The target is a DUF4097 domain-containing protein from Clostridium.

Target sequence: MKNSSGNFDLKGKSGKVIVDYKEFENQNINIETLSGSVTLELPRTAEFFIEAETSSGKFQTDFPIKMAEDTDKRNIRGEVGGKNNKVSIKTSSGSMKILKK

Starting minibinder: GEVVARYRSVAGDVTLVYRIEKTDEPGIYVAIGYVYDKDDPELSFRFRLDIDQEELDNASKFTVSVSNN

Predicted complex (target, then binder):
């Protein structure tokens, strides 16, 4: 329930991915696409570490992210609050969005 | 759409359920899924992923899984 830990792995090619969490604690998310876009909708109180990798895509978020020093536009690393959750998103050209609900 | 496959897996306290449906576009399908905690079936996340015929036919191109630490 509240303290369950889990890993969610999704691999796709070109389709649009939408993932919508009701609660977000102790979760590891890995989403890999080739050209598909990824939207992750999280509770507005979510705290997480993010790694986002792309060749030509974009990363957008409305969370207050603190970027790591080795971030660039193709390899985004950062955190929102603490590292309670871990989010990894990889695509070649799709957009990547992490949005508050 | 017409359901062409259903999947269920359990990893510790977490259950993954998803189905694959046809869309109006030939060769394009949608995977629709839900992940539940066994102690709170309303505590979940949901996902939606468009997939093509190659992904449906080739498990190395499309995967969805959950696990428990």
């Amino acid at each position: 329930m509240k303290n369950s830990s889990g890993n969610f792995d999704l691999k796709g090619k070109s389709g649009k991915v939408i993932v919508d969490y009701k609660e977000f604690e102790n979760q590891n998310i890995n989403i890999e696409t080739l050209s598909g876009s990824v939207t992750l909708e999280l509770p507005r109180t979510a705290e997480f570490f993010i790694e986002a990798e792309t060749s030509s895509g974009k990363f957008q978020t409305d969370f207050p992210i603190k970027m790591a020093e080795d971030t660039d536009k193709r390899n985004i690393r950062g955190e929102v609050g603490g590292k309670n959750n871990k989010v990894s998103i990889k695509t070649s050209s799709g957009s990547m969005k992490i949005l508050k609900k | 759409g017409e359901v062409v496959a259903r999947y269920r897996s359990v990893a510790g306290d977490v259950t993954l359920v998803y189905r694959i449906e046809k869309t109006d576009e030939p060769g394009i399908y949608v995977a629709i899924g839900y992940v539940y905690d066994k102690d709170d079936p309303e505590l979940s996340f949901r996902f939606r992923l468009d997939i093509d015929q190659e992904e449906l036919d080739n498990a190395s191109k499309f995967t969805v899984s959950v696990s428990n630490n």

The structures and binding changes we follow are predicted and scored by computer, not measured in the lab.

## Trial 1: R46G+S65N

We begin with R46G+S65N, which is predicted to bind more weakly than the start. Arg46, on binder strand 4, has a salt bridge and a backbone hydrogen bond with target Asp20, while Ser65, on strand 5, pairs with the backbone of target Asp9. Glycine removes the charge and tends to loosen strands. That is a plausible cause, but the variant has no reliable pose to inspect.

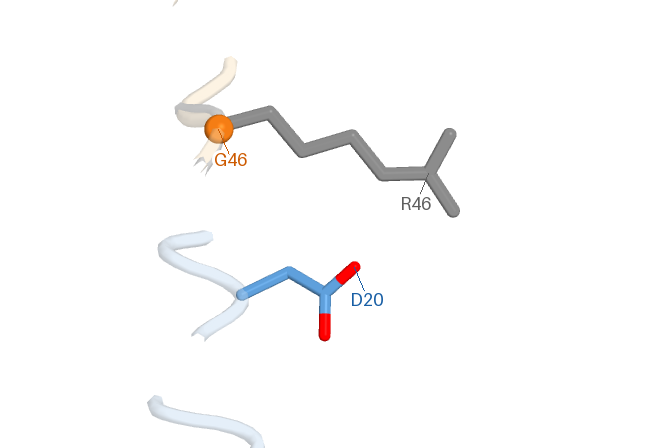
R46G beside target Asp20, with the old side chain gray, the new one orange and the target blue. Only one of the repeated predictions is pictured each time, with dashes for its possible hydrogen bonds; some don't hold up in repeat predictions, and the text doesn't count them.

## Trial 2: E42P+L43I

Next, E42P+L43I is far inferior to the start by the score. In this binder loop, the backbone of Glu42 hydrogen-bonds to target Lys22, and Leu43 rests against target Met1 and Glu23. Proline and the beta-branched isoleucine both restrict the backbone and may distort the loop, though the new binding geometry is uncertain.

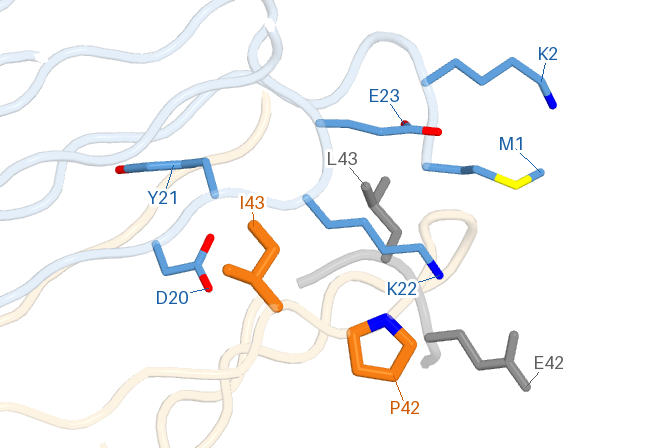
E42P+L43I laid onto the earlier pose, near target Met1, Lys22 and Glu23.

## Trial 3: S67Y

On its own, S67Y is predicted to bind worse than the start. Binder Ser67, on strand 5, holds target Asn7 through backbone pairing and a further hydrogen bond. The variant cannot be placed with confidence, but tyrosine is probably too long to put its hydroxyl where serine does.

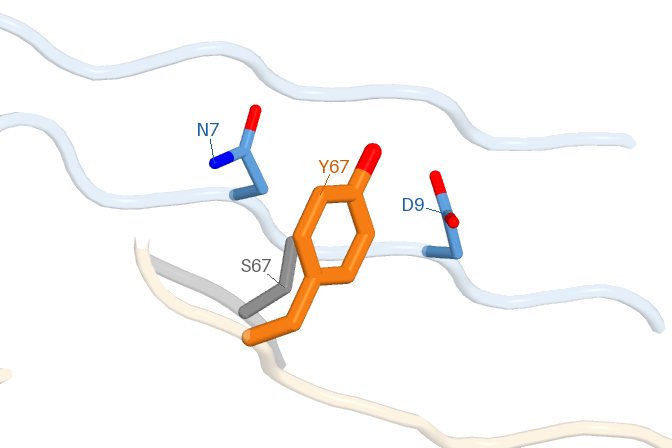
S67Y with target Asn7 and Asp9.

## Trial 4: E42Y+F47G

With E42Y+F47G, the binder is predicted to bind far more weakly than the start, and no dependable pose emerges. Phe47, on its strand 4, lies against target Phe8 and Val19. Glycine has no side chain to cover that hydrophobic patch, a likely cost, although the tyrosine in the binder's loop may contribute too.

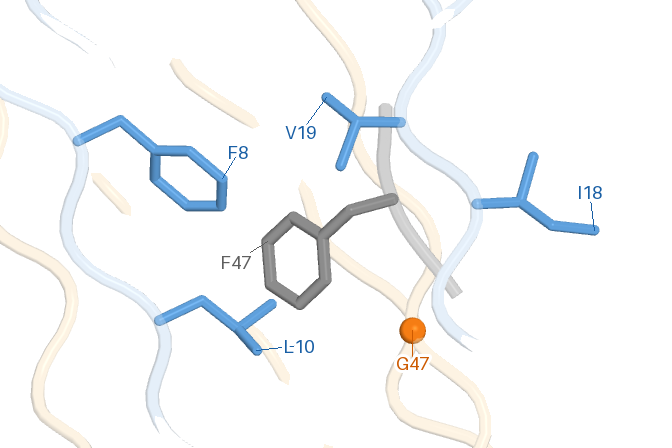
F47G laid onto the earlier pose, among target Phe8, Leu10, Ile18 and Val19.

## Trial 5: D50S+D52E

By the score, D50S+D52E is inferior to the start. On binder strand 4, Asp50 touches target Gly15 and pairs with the backbone of Lys16, while Asp52 forms a salt bridge with target Lys13. One mutation removes a charge and the other moves one outward. Without a trustworthy pose, we cannot tell which matters.

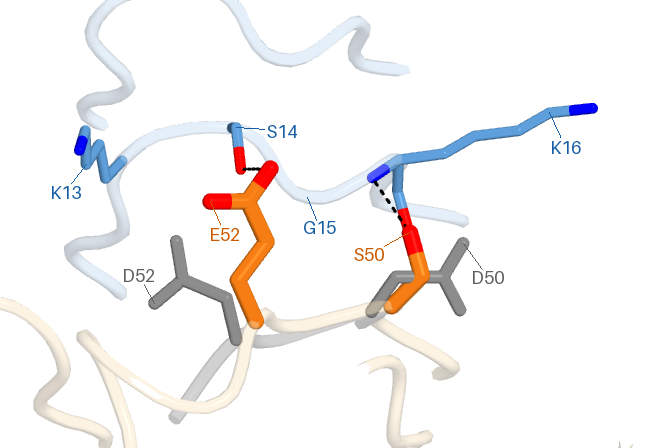
D50S+D52E along target Lys13 to Lys16.

## Trial 6: E55Q+V66L

E55Q+V66L is predicted to bind far worse than the start. Glu55, in the binder's helix, leans on target Lys13 and hydrogen-bonds to its backbone; Val66, on strand 5, only grazes target Asn7 and Phe8. Losing a negative charge beside a lysine could hurt, but the pose is unresolved and leucine may share the blame.

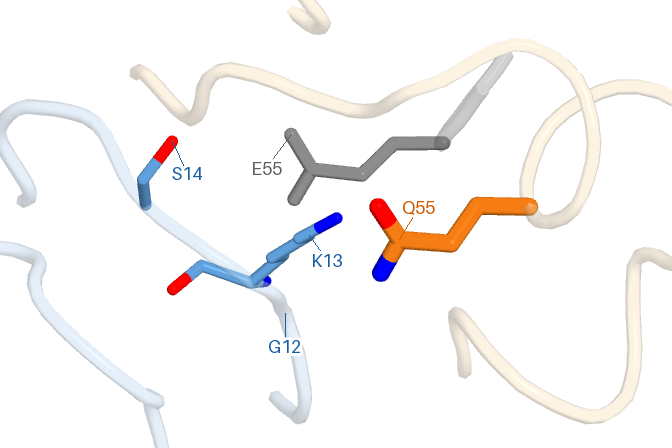
E55Q beside target Gly12, Lys13 and Ser14.

## Trial 7: F45I

Now take F45I, which is predicted to bind far more tightly than the start and becomes the running best. On binder strand 4, Phe45 contacts target Phe8, Val19 and Tyr21; isoleucine keeps the two aromatic partners. Binder Val35 now reaches target Phe8, although binder Leu49 loses target Val17 and binder Asp40 nears the like-charged target Glu23. The smaller, strand-favoring side chain may let the surfaces settle more snugly around Phe8.

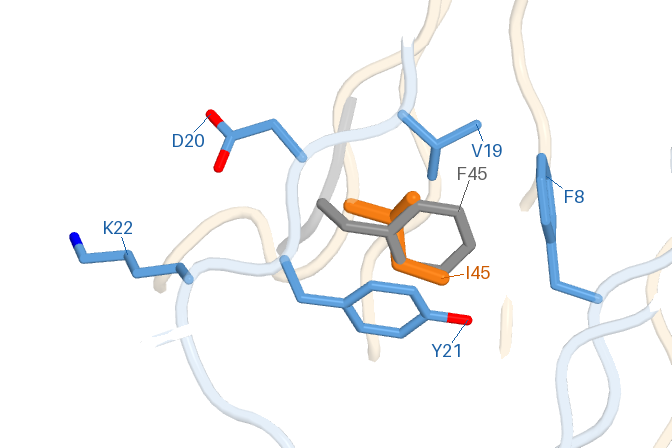
F45I among target Phe8, Val19 and Tyr21.

## Trial 8: E42D+E55D

Added to the running best, E42D+E55D is far inferior by the score. Both mutations shorten an acidic side chain. Binder Asp42 keeps the salt bridge that Glu42 now has with target Lys22. Binder Asp55, however, loses the hydrogen bond to the backbone of target Lys13, and binder Asp52 loses its salt bridge to that lysine. This suggests that reach matters around Lys13.

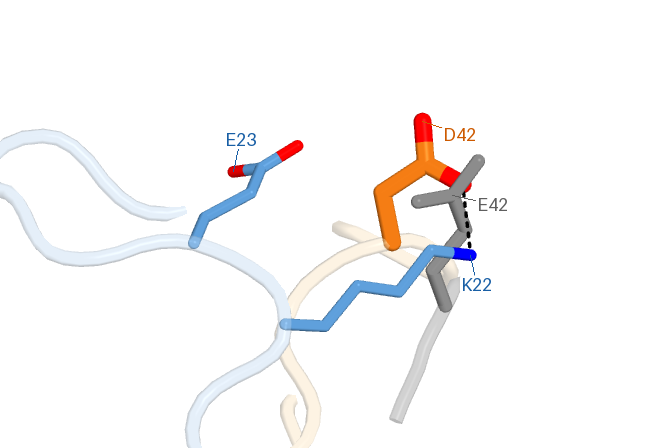
E42D near target Lys22 and Glu23.

## Trial 9: F47I+E55Q

The pair F47I+E55Q is predicted to bind far more weakly than the running best. The binder gives up both the ring against target Phe8 and Val19 and the charge beside target Lys13, and its placement becomes uncertain. Isoleucine may cover the patch less fully, but E55Q also appears in trial 6 and could account for the loss.

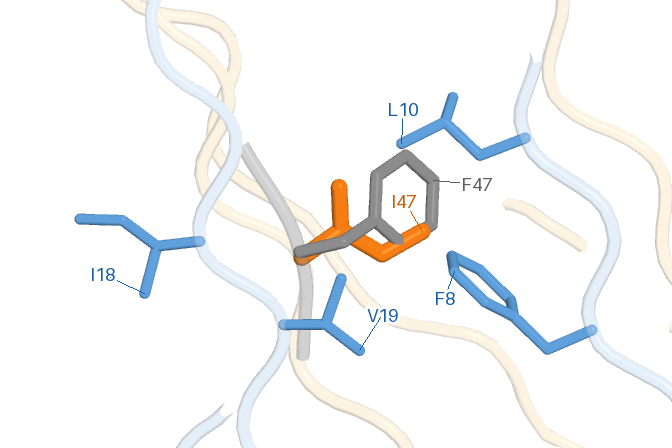
F47I with target Phe8, Leu10, Ile18 and Val19.

## Trial 10: V14K+L49V

V14K+L49V is predicted to bind better, so both mutations join F45I in the running best. On binder strand 4, Val49 keeps leucine's contact with target Leu10 and regains Val17. On strand 2, Lys14 brushes target Gly6 and Gln27, where valine has no lasting contact. Improved hydrophobic fit at position 49 is a reasonable reading, though neither mutation is tested alone.

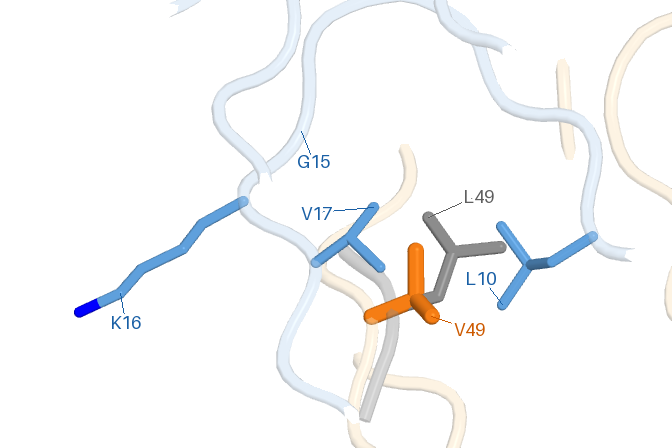
L49V near target Leu10 and Val17.

## Trial 11: E25K+K61D

With E25K+K61D, predicted binding is about unchanged, and the running best stands. Both charge reversals fall in binder loops: position 25 stays clear of the target, and position 61 only skims target Lys11 to Lys13. The salt bridge from binder Asp52 to target Lys13 disappears, so that bridge alone may be dispensable.

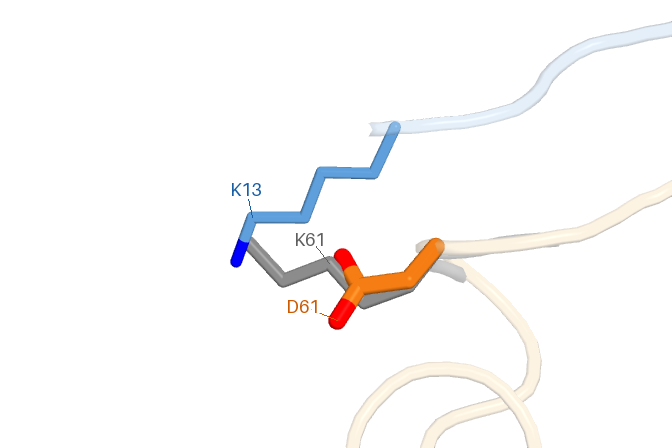
K61D beside target Lys13.

## Trial 12: K14N+V64R

K14N+V64R is predicted to bind far worse than the running best. Val64, on binder strand 5, nestles against target Phe8 and Leu10; neither Arg64 nor Asn14 keeps a steady contact. Binder Thr63 and Ser65 lose their backbone pairing with target Lys11 and Asp9, and binder Val35 leaves Phe8. A long, charged side chain at this hydrophobic spot probably pries the strand away.

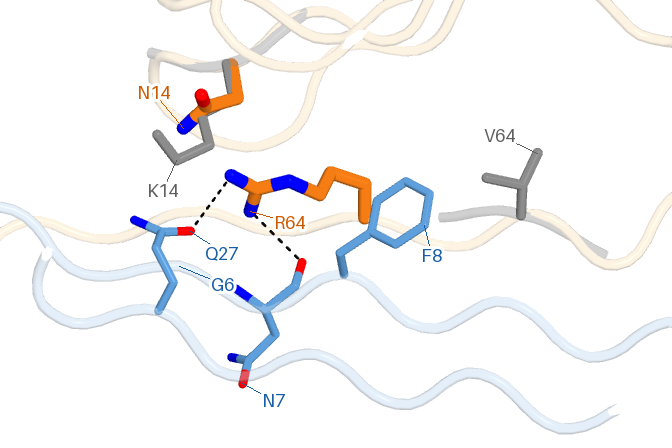
K14N+V64R near target Gly6, Asn7, Phe8 and Gln27, with the old binder laid onto the new pose.

## Trial 13: L43P+K61L

By the score, L43P+K61L is superior, and both mutations enter the running best. These binder loop positions make only glancing contact before and after, 43 with target Lys22 and 61 with target Lys11 to Lys13. What appears is a salt bridge from binder Asp40 to target Lys22. Proline may shape the loop to allow it, but we cannot separate its effect from leucine's.

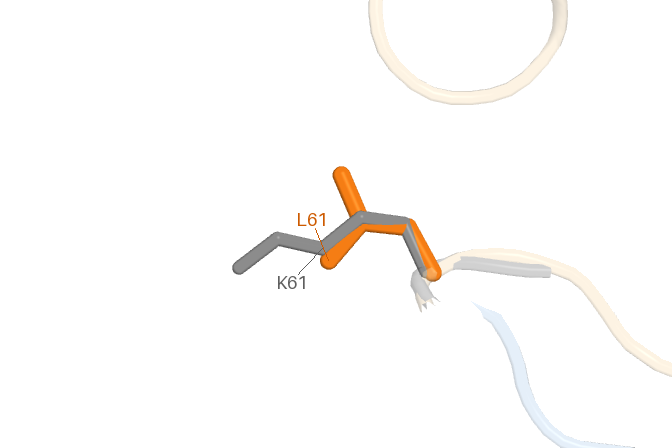
K61L, with no target residue close enough to draw.

## Trial 14: D50E+V66I

D50E+V66I is predicted to bind about as well as the running best and is not kept. Binder Glu50 preserves the contact with target Gly15 and the backbone bond to Lys16, while binder Ile66 remains at the fringe of target Asn7 and Phe8. These conservative changes seem tolerated, even though binder Asn69 slips off target Ser5.

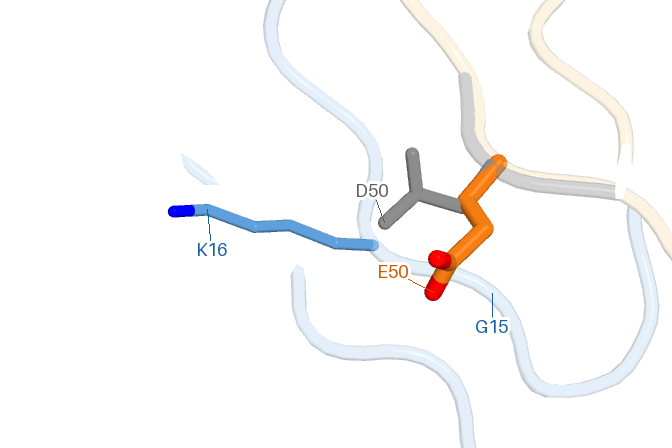
D50E with target Gly15 and Lys16.

## Trial 15: F62R+V66T

With F62R+V66T, the design is predicted to bind more weakly than the running best. In a binder loop, Phe62 lightly touches target Lys11 and Gly12; arginine retains only Lys11. Binder Thr66 gains a hydrogen bond to the backbone of target Asn7, and binder Val49 picks up packing against target Leu10. These contacts do not explain the decline; perhaps the lost hydrophobic side chains support the binder's own fold.

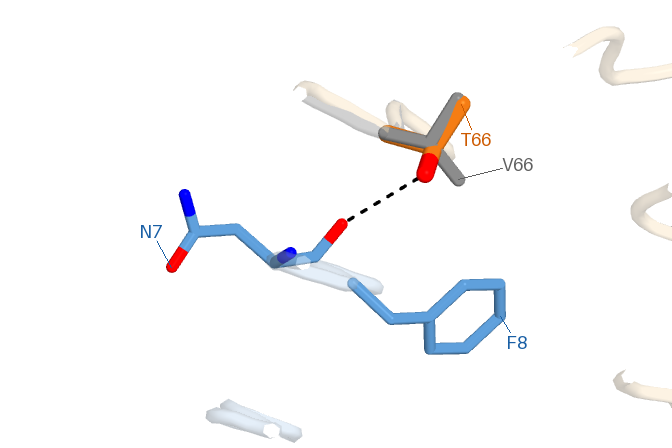
V66T beside target Asn7 and Phe8.

## Trial 16: D37E+L61F

D37E+L61F is roughly level by the score, leaving the running best in place. On binder strand 3, the longer Glu37 turns a faint contact with target Ser4 into packing, while binder Asn69 loses target Ser5. Binder Phe61, like leucine, hardly engages the target, consistent with a tolerant position.

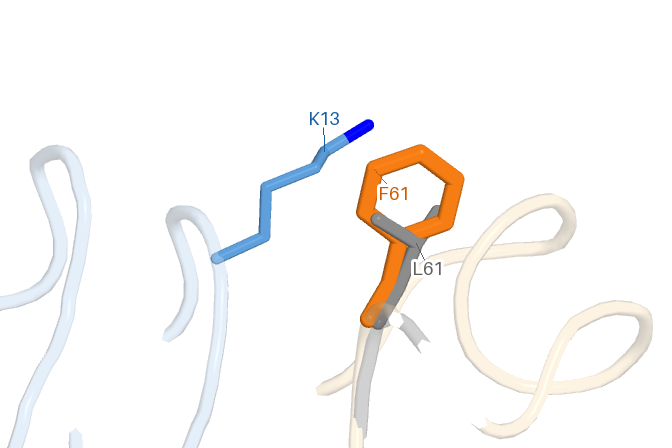
L61F near target Lys13.

## The design and its interface

The best design overall comes from trial 13. It carries V14K+L43P+F45I+L49V+K61L and is predicted to bind far more tightly than the start, with a confidently modelled interface.

Final sequence: GEVVARYRSVAGDKTLVYRIEKTDEPGIYVAIGYVYDKDDPEPSIRFRVDIDQEELDNASLFTVSVSNN

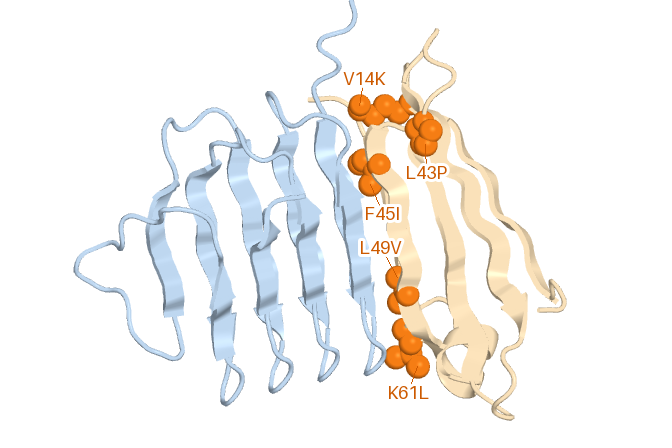
The final complex, with the target pale blue, the binder pale orange and side chains that differ from the start as orange spheres.

So what does this target want? The predictions favor two binder strands pairing with its backbone: positions 44, 46, 48 and 50 along target Lys22 to Lys16, and positions 63, 65 and 67 along target Lys11 to Asn7. Between them, they favor hydrophobic side chains, with binder Val35, Ile45, Phe47 and Val64 around target Phe8, and binder Val49 on target Val17. Isoleucine over phenylalanine at 45 is the one gain traced to a single mutation.

Around that patch, the favored design matches charges: binder Arg46 meets target Asp20, binder Asp40 meets target Lys22, and binder Asp52, Glu54 and Glu55 gather at target Lys13. A small polar residue suits binder position 67, opposite target Asn7.

The predictions argue against tyrosine at 67. Less certainly, because those mutations come in pairs, they also argue against glycine in strand 4, losing the ring at 47, shortening or neutralizing Glu55, and putting a charge at 64.